Sequence swaps in a minibinder against a Tephritidae OBP47-like protein

The target was the OBP47-like domain-containing protein from Tephritidae.

Target sequence: MQKIELFALCAFLAYSCVKAVEIDCRRPPQLVQPSLCCKNDERAAVMETCAQRLGISFENQKGATALEDVTCFAECIVKELQHLSAPEKINIEAVQNYLQTKSDNDSIYVDTMLTAYRKCESVAQQRMQVIKQHSLGGGVLALRRCSPFSGILLSCVHMEYFMNCPANRWTENAECALAKQFVTQCAIGTV

Starting binder sequence: MSDLLFDFFFLALILFYLFINRLVPKKKKGGSGGELEKAVDKFEERVEKQKKFTEKRYKKRKKR

Predicted structure:
């Protein structure tokens, strides 16, 4: 009995060490690009257009805050793709048509992304209600210039897609396992 | 270089989602502008750290 219990404890501790990689969500680890881990066809020429319009480049991001850049860039992308049918409401048919075209009708990819967009529309709407009530519309500089709705929407969509990555688009390696662990422990399961 | 910007944008979206989720669920009567400004400063700092890491990784890839 004692030897079995000692063996089970040692095996449990070894198993826990392998499985219990600690992620401190307040100090995020530095991550590889998610596109290296889960291939996504949503990257589009519209992103070039929006970067040029907003004066954003990798080297020039210091001319504006990252908060402003993220919110305004996301808003530009979503508006240019005409993915909204009304303020804070997605045009799911426009999203579907876009994704079908970009993925050459990869139905698993399209269904995964559409599921993410439907869920994340709700998430983004809920977050906007809290932001409007809490901030009175003026507490954060980037929230005054651009609505955070599209940034919340896109971040939620890309995280949902990443977590549900189709097998034919996933790359398994240590850096991607770290990124998935971080997203699982820190970005999903809030609210 | 535009590919680098776009890859970094998706990483910035992750950090932005964490920022929003940690601030937004807290229901407080009129939060002070000082607390929001500090939270924004921390977000900006973390994005800058991630940017430097992404840039170094991109440079290593180019040397190969």
């Amino acid at each position: 009995m004692q030897k079995i219990e000692l063996f089970a404890l040692c095996a449990f501790l070894a198993y826990s060490c392998v499985k219990a990689v600690e992620i401190d969500c307040r100090r995020p680890p530095q991550l590889v690009q998610p596109s290296l881990c889960c291939k996504n066809d949503e990257r589009a020429a519209v992103m070039e257009t929006c970067a040029q319009r907003l004066g954003i480049s990798f080297e020039n991001q210091k001319g504006a805050t990252a908060l402003e850049d993220v919110t305004c860039f996301a808003e530009c992308i979503v508006k240019e793709l005409q993915h909204l049918s009304a303020p804070e409401k997605i045009n799911i048919e426009a999203v579907q048509n876009y994704l079908q075209t970009k993925s050459d009708n990869d139905s698993i990819y399209v269904d995964t992304m559409l599921t993410a967009y439907r869920k994340c529309e709700s998430v983004a709407q809920q977050r906007m209600q809290v932001i409007k009530q809490h901030s009175l519309g003026g507490g954060v500089l980037a929230l005054r210039r651009c609505s955070p709705f599209s940034g919340i929407l896109l971040s939620c969509v890309h995280m949902e897609y990443f977590m549900n990555c189709p097998a034919n688009r996933w790359t398994e390696n240590a850096e991607c396992a770290l990124a998935k662990q971080f997203v699982t422990q820190c970005a999903i399961g809030t609210v | 270089m535009s590919d680098l910007l776009f890859d970094f944008f998706f990483l910035a979206l992750i950090l932005f989602y964490l920022f929003i989720n940690r601030l937004v669920p807290k229901k407080k009567k009129g939060g002070s502008g000082g607390e929001l400004e500090k939270a924004v400063d921390k977000f900006e700092e973390r994005v800058e750290k991630q940017k430097k890491f992404t840039e170094k990784r991109y440079k290593k890839r180019k040397k190969r």

All structures, and the effect of every swap, were inferred from computational predictions rather than measured.

(1) The first variant carried p.Leu11Tyr in binder helix 1, and predicted affinity fell. Leu11 had rested against target Leu31, Val32, Gln33 and Pro34, whereas tyrosine reached only Leu31. The larger ring probably fitted this stretch poorly, and the starting sequence remained the working design.

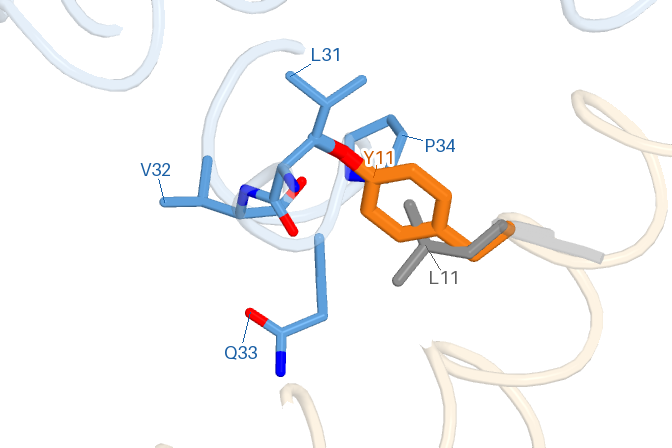
The p.Leu11Tyr swap, with the old side chain gray, the new one orange and target Leu31, Val32, Gln33 and Pro34 blue. Only one of the repeated predictions is pictured each time, with dashes for its possible hydrogen bonds; the text counts only contacts that most of the models share.

(2) Predicted affinity rose with p.Tyr17Ala in helix 1 and p.Arg46Asn in helix 2. Ala17 gave up the tyrosine's contacts with target Ser155 and Cys156, kept Met159 and added Ile188. Binder Asn46 stayed against target Pro28 but lost arginine's hydrogen bond to the target Arg26 backbone. These contacts did not readily explain the gain, and neither swap could be credited alone. Both entered the working design.

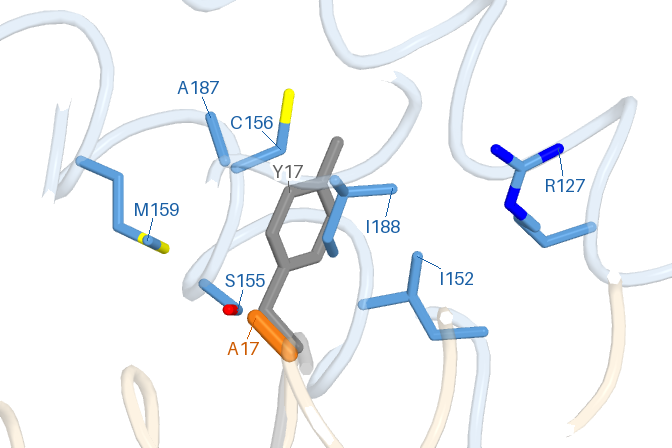
The p.Tyr17Ala swap beside target Ser155, Cys156, Met159 and Ile188.

(3) Combining p.Phe6Tyr, p.Glu44Gln and p.Gln50Glu made predicted affinity fall sharply. In helix 2, Glu44 had hydrogen-bonded to the backbone of target Ala66 and Leu67, and binder Gln50 to that of target Leu31; their replacements only grazed the target. In helix 1, Tyr6 exchanged target His158 for So35. Losing both backbone anchors plausibly loosened helix 2.

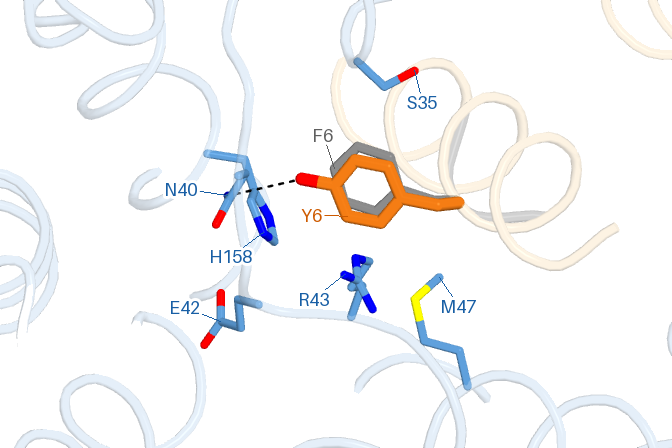
The p.Phe6Tyr swap with target Ser35, Arg43, Met47 and His158.

(4) With p.Phe9Tyr, p.Leu23Asn and p.Glu44Gln, predicted affinity fell. Tyr9 in helix 1 traded target Ala74, Ile77 and Leu154 for Phe58 and Val70, perhaps because its hydroxyl was ill suited to the nonpolar pocket. Binder Gln44 again lacked the backbone hydrogen bonds, while position 23 lost only a marginal contact.

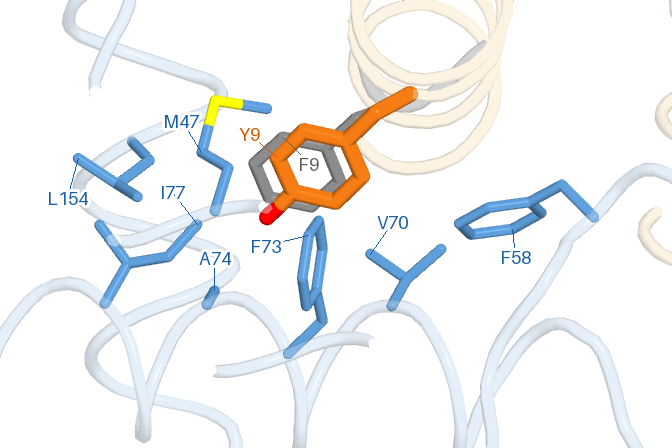
The p.Phe9Tyr swap among target Met47, Phe73, Ala74 and Ile77.

(5) The variant with p.Phe6Trp, p.Phe16Ile and p.Glu44Phe showed a steep fall in predicted affinity. It could not be placed reliably on the target, so its contacts were unknown. Binder Phe16 had spanned target Leu67, Val70, Thr71, Gly151 and Ile152. Shrinking it, crowding position 6 or removing the hydrogen-bonding carboxylate at 44 could each have contributed.

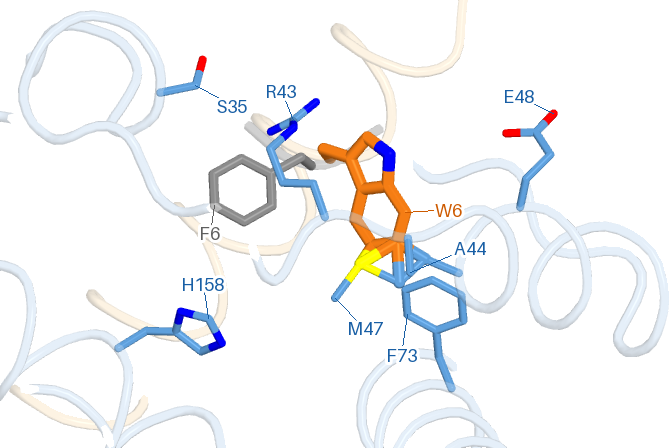
The p.Phe6Trp swap with target Arg43, Met47, Phe73 and His158.

(6) Predicted affinity fell after p.Phe10Met, p.Ile14Leu and p.Phe43Leu. In helix 1, Met10 kept target His158 but lost Pro34, Met159 and Phe162, and binder Leu14 kept target Met159 but lost Leu31 and Phe182. In helix 2, position 43 left target Ala66 and Leu67 for Pro28 as the binder shifted. All three side chains stayed nonpolar, suggesting that shape mattered.

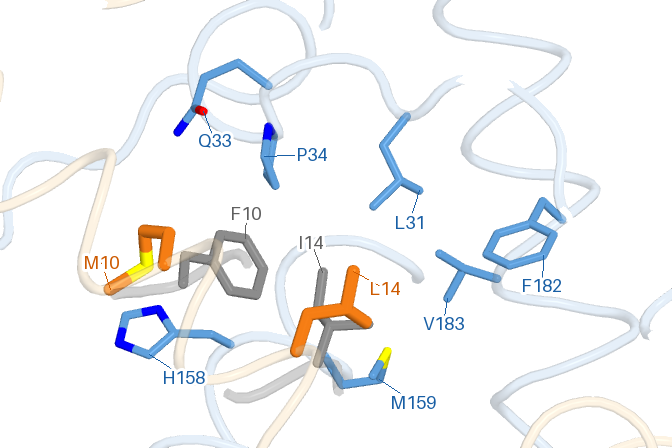
The p.Ile14Leu and p.Phe10Met swaps near target Leu31, Pro34, His158, Met159 and Phe182.

(7) On its own, p.Asn21Phe left predicted affinity about level. Asn21 in helix 1 had hydrogen-bonded to the backbone of target Cys186, Ala187 and Gly189; the ring instead lay against target Val123 and Arg127, and the binder repositioned. New packing may have offset the lost bonds. The swap was not kept.

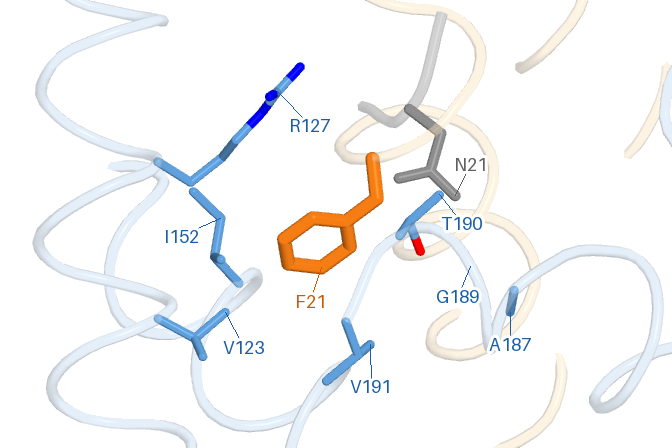
The p.Asn21Phe swap with target Val123, Arg127, Ala187 and Gly189.

(8) Together, p.Phe10Met, p.Leu15Ile and p.Leu18Arg in helix 1 brought a large fall in predicted affinity. Leu18 had nestled among target Cys25, Pro28, Phe182 and Cys186. Arginine gained a hydrogen bond to the Cys25 backbone but lost Pro28 and Cys186, and its charge was probably costly in this nonpolar patch. Binder Ile15 also lost target Pro28, and binder Met10 covered less of the target, so the cause was not isolated.

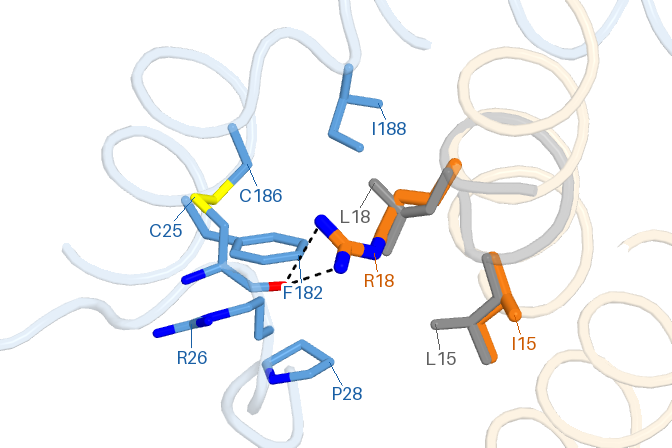
The p.Leu18Arg and p.Leu15Ile swaps beside target Cys25, Pro28, Phe182 and Cys186.

(9) When p.Gln50Tyr was made in helix 2, predicted affinity fell. The hydrogen bond from this position moved from the backbone of target Leu31 to that of Pro29, and the ring touched target Pro28, Pro29 and Leu31. Binder Ile14 meanwhile lost target Leu31, suggesting that the extra bulk disturbed nearby packing.

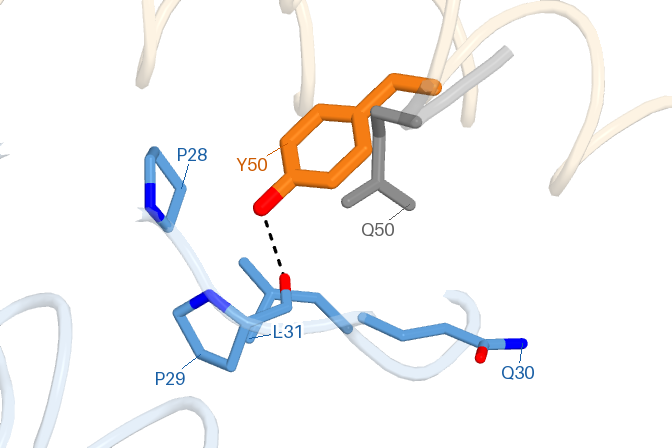
The p.Gln50Tyr swap along target Pro28, Pro29, Gln30 and Leu31.

(10) Predicted affinity fell steeply with p.Phe10Met, p.Ile14Ala and p.Leu23Glu. Met10 retained only target His158, and binder Glu23 had no lasting contact. Alanine at 14 merely brushed target Met159, where isoleucine had also reached Leu31 and Phe182. Thinner packing along the middle of helix 1 was a likely cause.

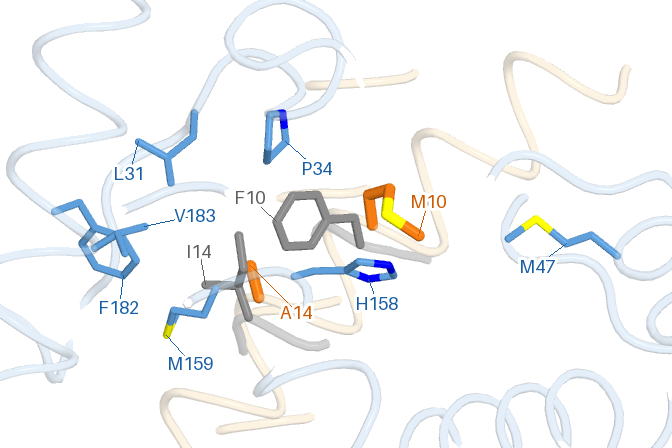
The p.Phe10Met and p.Ile14Ala swaps with target Leu31, His158, Met159 and Phe182.

(11) With p.Lys27Leu, near the end of helix 1, predicted affinity rose. Lysine had made no stable contact, whereas leucine settled against Val130, Ile131 and His134 on a target helix. A nonpolar side chain apparently suited this largely hydrophobic patch and extended the interface. The swap joined the working design.

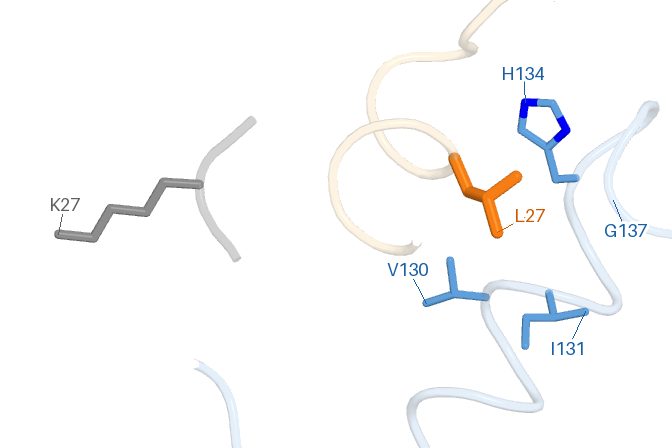
The p.Lys27Leu swap beside target Val130, Ile131 and His134, with the old binder laid onto the new pose.

(12) The variant bearing p.Met1Asn, p.Phe8Lys and p.Ala17Phe had essentially unchanged predicted affinity. Binder position 1 stayed free, and Lys8 preserved the contact with target Phe58 while adding a hydrogen bond to its backbone. Binder Phe17 kept target Met159 and traded Ala187 for Val123, Ser155 and Cys156, so a ring could evidently be accommodated there. None of these swaps was retained.

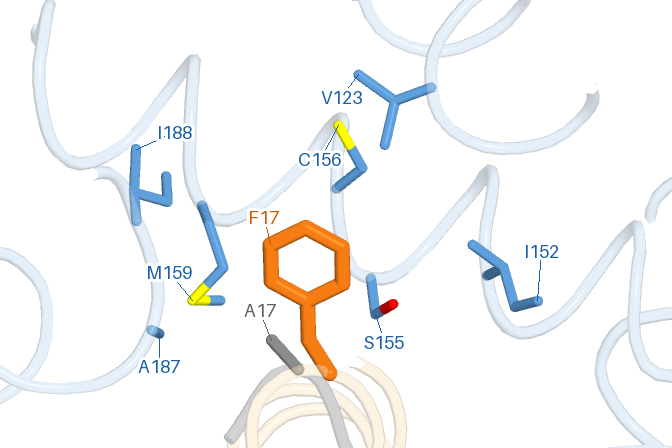
The p.Ala17Phe swap among target Val123, Ser155, Cys156 and Met159.

(13) After p.Leu27Trp, p.Phe43Ile and p.Lys51Gly, predicted affinity fell heavily. No dependable binding arrangement emerged. The replaced residues had engaged, respectively, the target's Val130 patch, its Ala66 and Leu67, and its Phe58. Tryptophan may have been too large, isoleucine the wrong shape, or glycine destabilizing to helix 2.

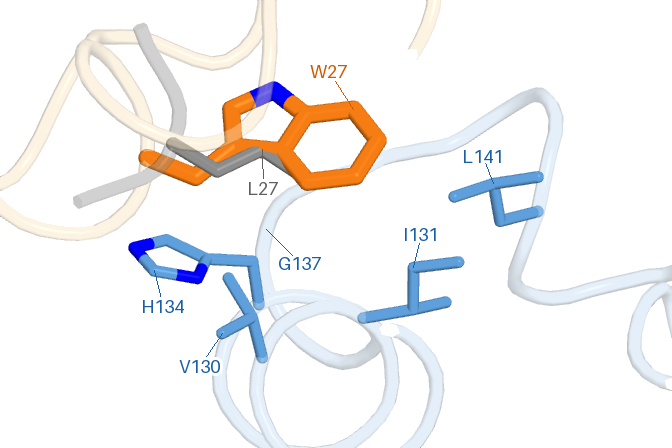
The p.Leu27Trp swap with target Val130, Ile131, His134 and Leu141.

(14) The single swap p.Phe9Met caused predicted affinity to fall. Methionine kept target Phe73 and touched Val70 but, like tyrosine earlier, lost target Ala74 and Ile77. This pocket appeared to prefer a rigid, wholly nonpolar ring.

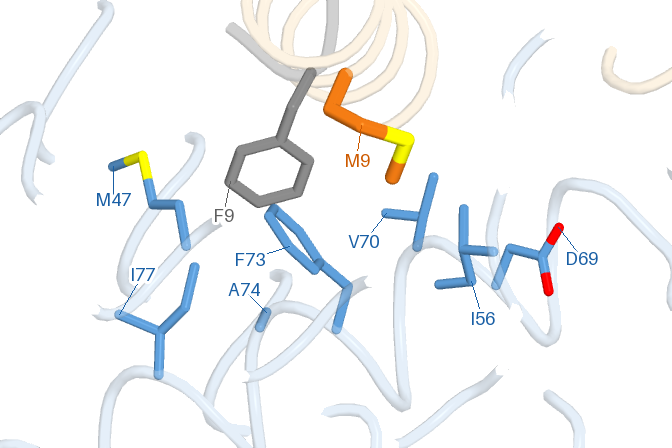
The p.Phe9Met swap among target Val70, Phe73, Ala74 and Ile77.

(15) Predicted affinity held roughly steady with p.Leu23Asn in helix 1. Leucine's contact with target Leu141 disappeared, apparently at little cost, which suggested that the other two swaps drove the fall in variant 4. The working design kept Leu23.

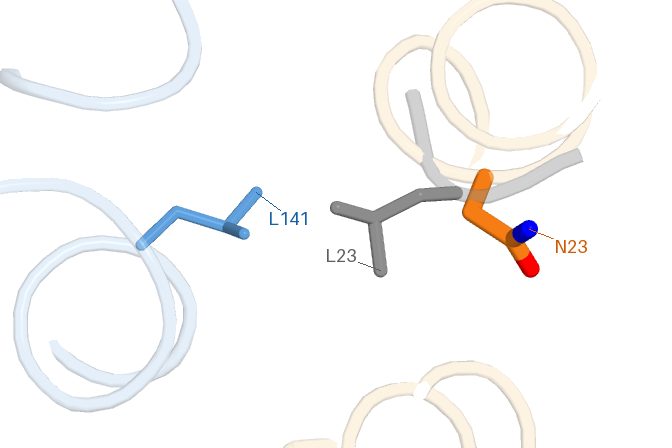
The p.Leu23Asn swap near target Leu141.

(16) For p.Phe10Glu, p.Leu11Thr and p.Asn46Glu, predicted affinity rose. Phe10 had lain against target Pro34, Met47 and His158. Glutamate instead formed a salt bridge with target Arg43 and hydrogen bonds to the side chain and backbone of target Ser35. Binder Thr11 moved from target Leu31 and Pro34 to Gln33, while binder Glu46 remained on target Pro28. The polar network offered a plausible explanation, although no swap was tested alone. All three were carried forward.

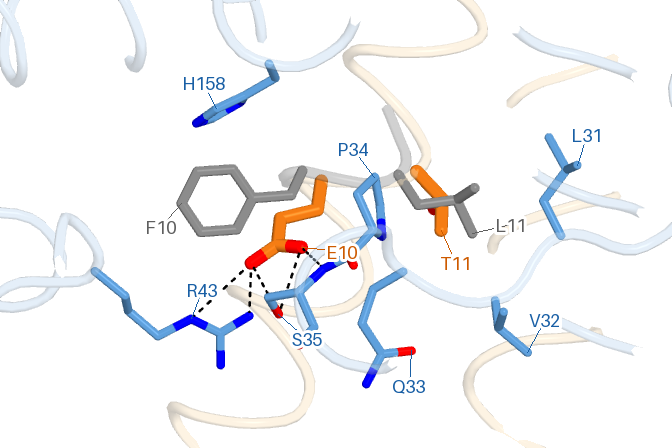
The p.Phe10Glu and p.Leu11Thr swaps with target Gln33, Pro34, Ser35 and Arg43.

(17) Introducing p.Lys51Arg in helix 2 made no appreciable difference to predicted affinity. Arginine, also long and positively charged, reproduced lysine's packing against target Phe58 and the hydrogen bond to its backbone. The working design retained Lys51.

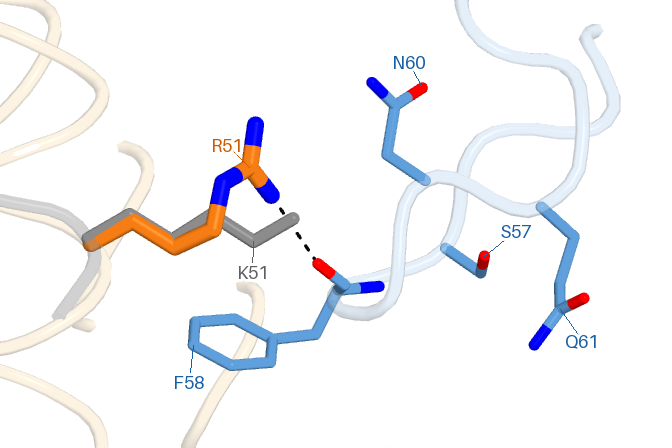
The p.Lys51Arg swap beside target Ser57, Phe58, Asn60 and Gln61.

Variant 16 was the best overall, with predicted affinity far above that of the start and a confidently modelled interface. Its net swaps were p.Phe10Glu, p.Leu11Thr, p.Tyr17Ala, p.Lys27Leu and p.Arg46Glu.

Final binder sequence: MSDLLFDFFETALILFALFINRLVPKLKKGGSGGELEKAVDKFEEEVEKQKKFTEKRYKKRKKR

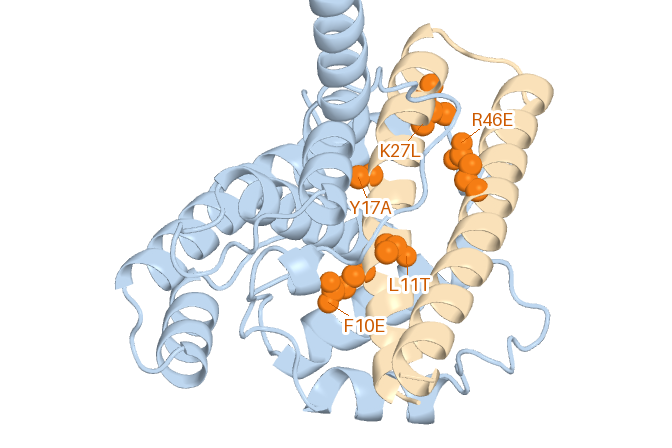
The final complex, with the target pale blue, the binder pale orange and side chains that differ from the start as orange spheres.

The predictions favored a binder with a long nonpolar face on helix 1: Phe9 against target Phe73, Ala74 and Ile77; Ile14 against target Leu31, Met159 and Phe182; Phe16 between target Leu67 and Ile152; Leu18 beside target Cys186; and Leu27 on target Val130, Ile131 and His134. Of these, only positions 9 and 27 were tested singly. Polar groups were favored where they had partners: binder Glu10 with target Ser35 and Arg43, and helix 2 residues Glu44 and Gln50 with the target backbone. The best design paired these with small side chains at binder positions 11 and 17, while positions 21 and 23 tolerated change and 51 accepted lysine or arginine.

The predictions disfavored tyrosine at binder position 11 or 50 and methionine at 9. With less certainty, because the swaps came in groups, they also disfavored larger aromatics at 6, tyrosine at 9, methionine at 10, reshaped or smaller side chains at 14, 16 and 43, arginine at 18, tryptophan at 27, glycine at 51 and loss of the carboxylate at 44.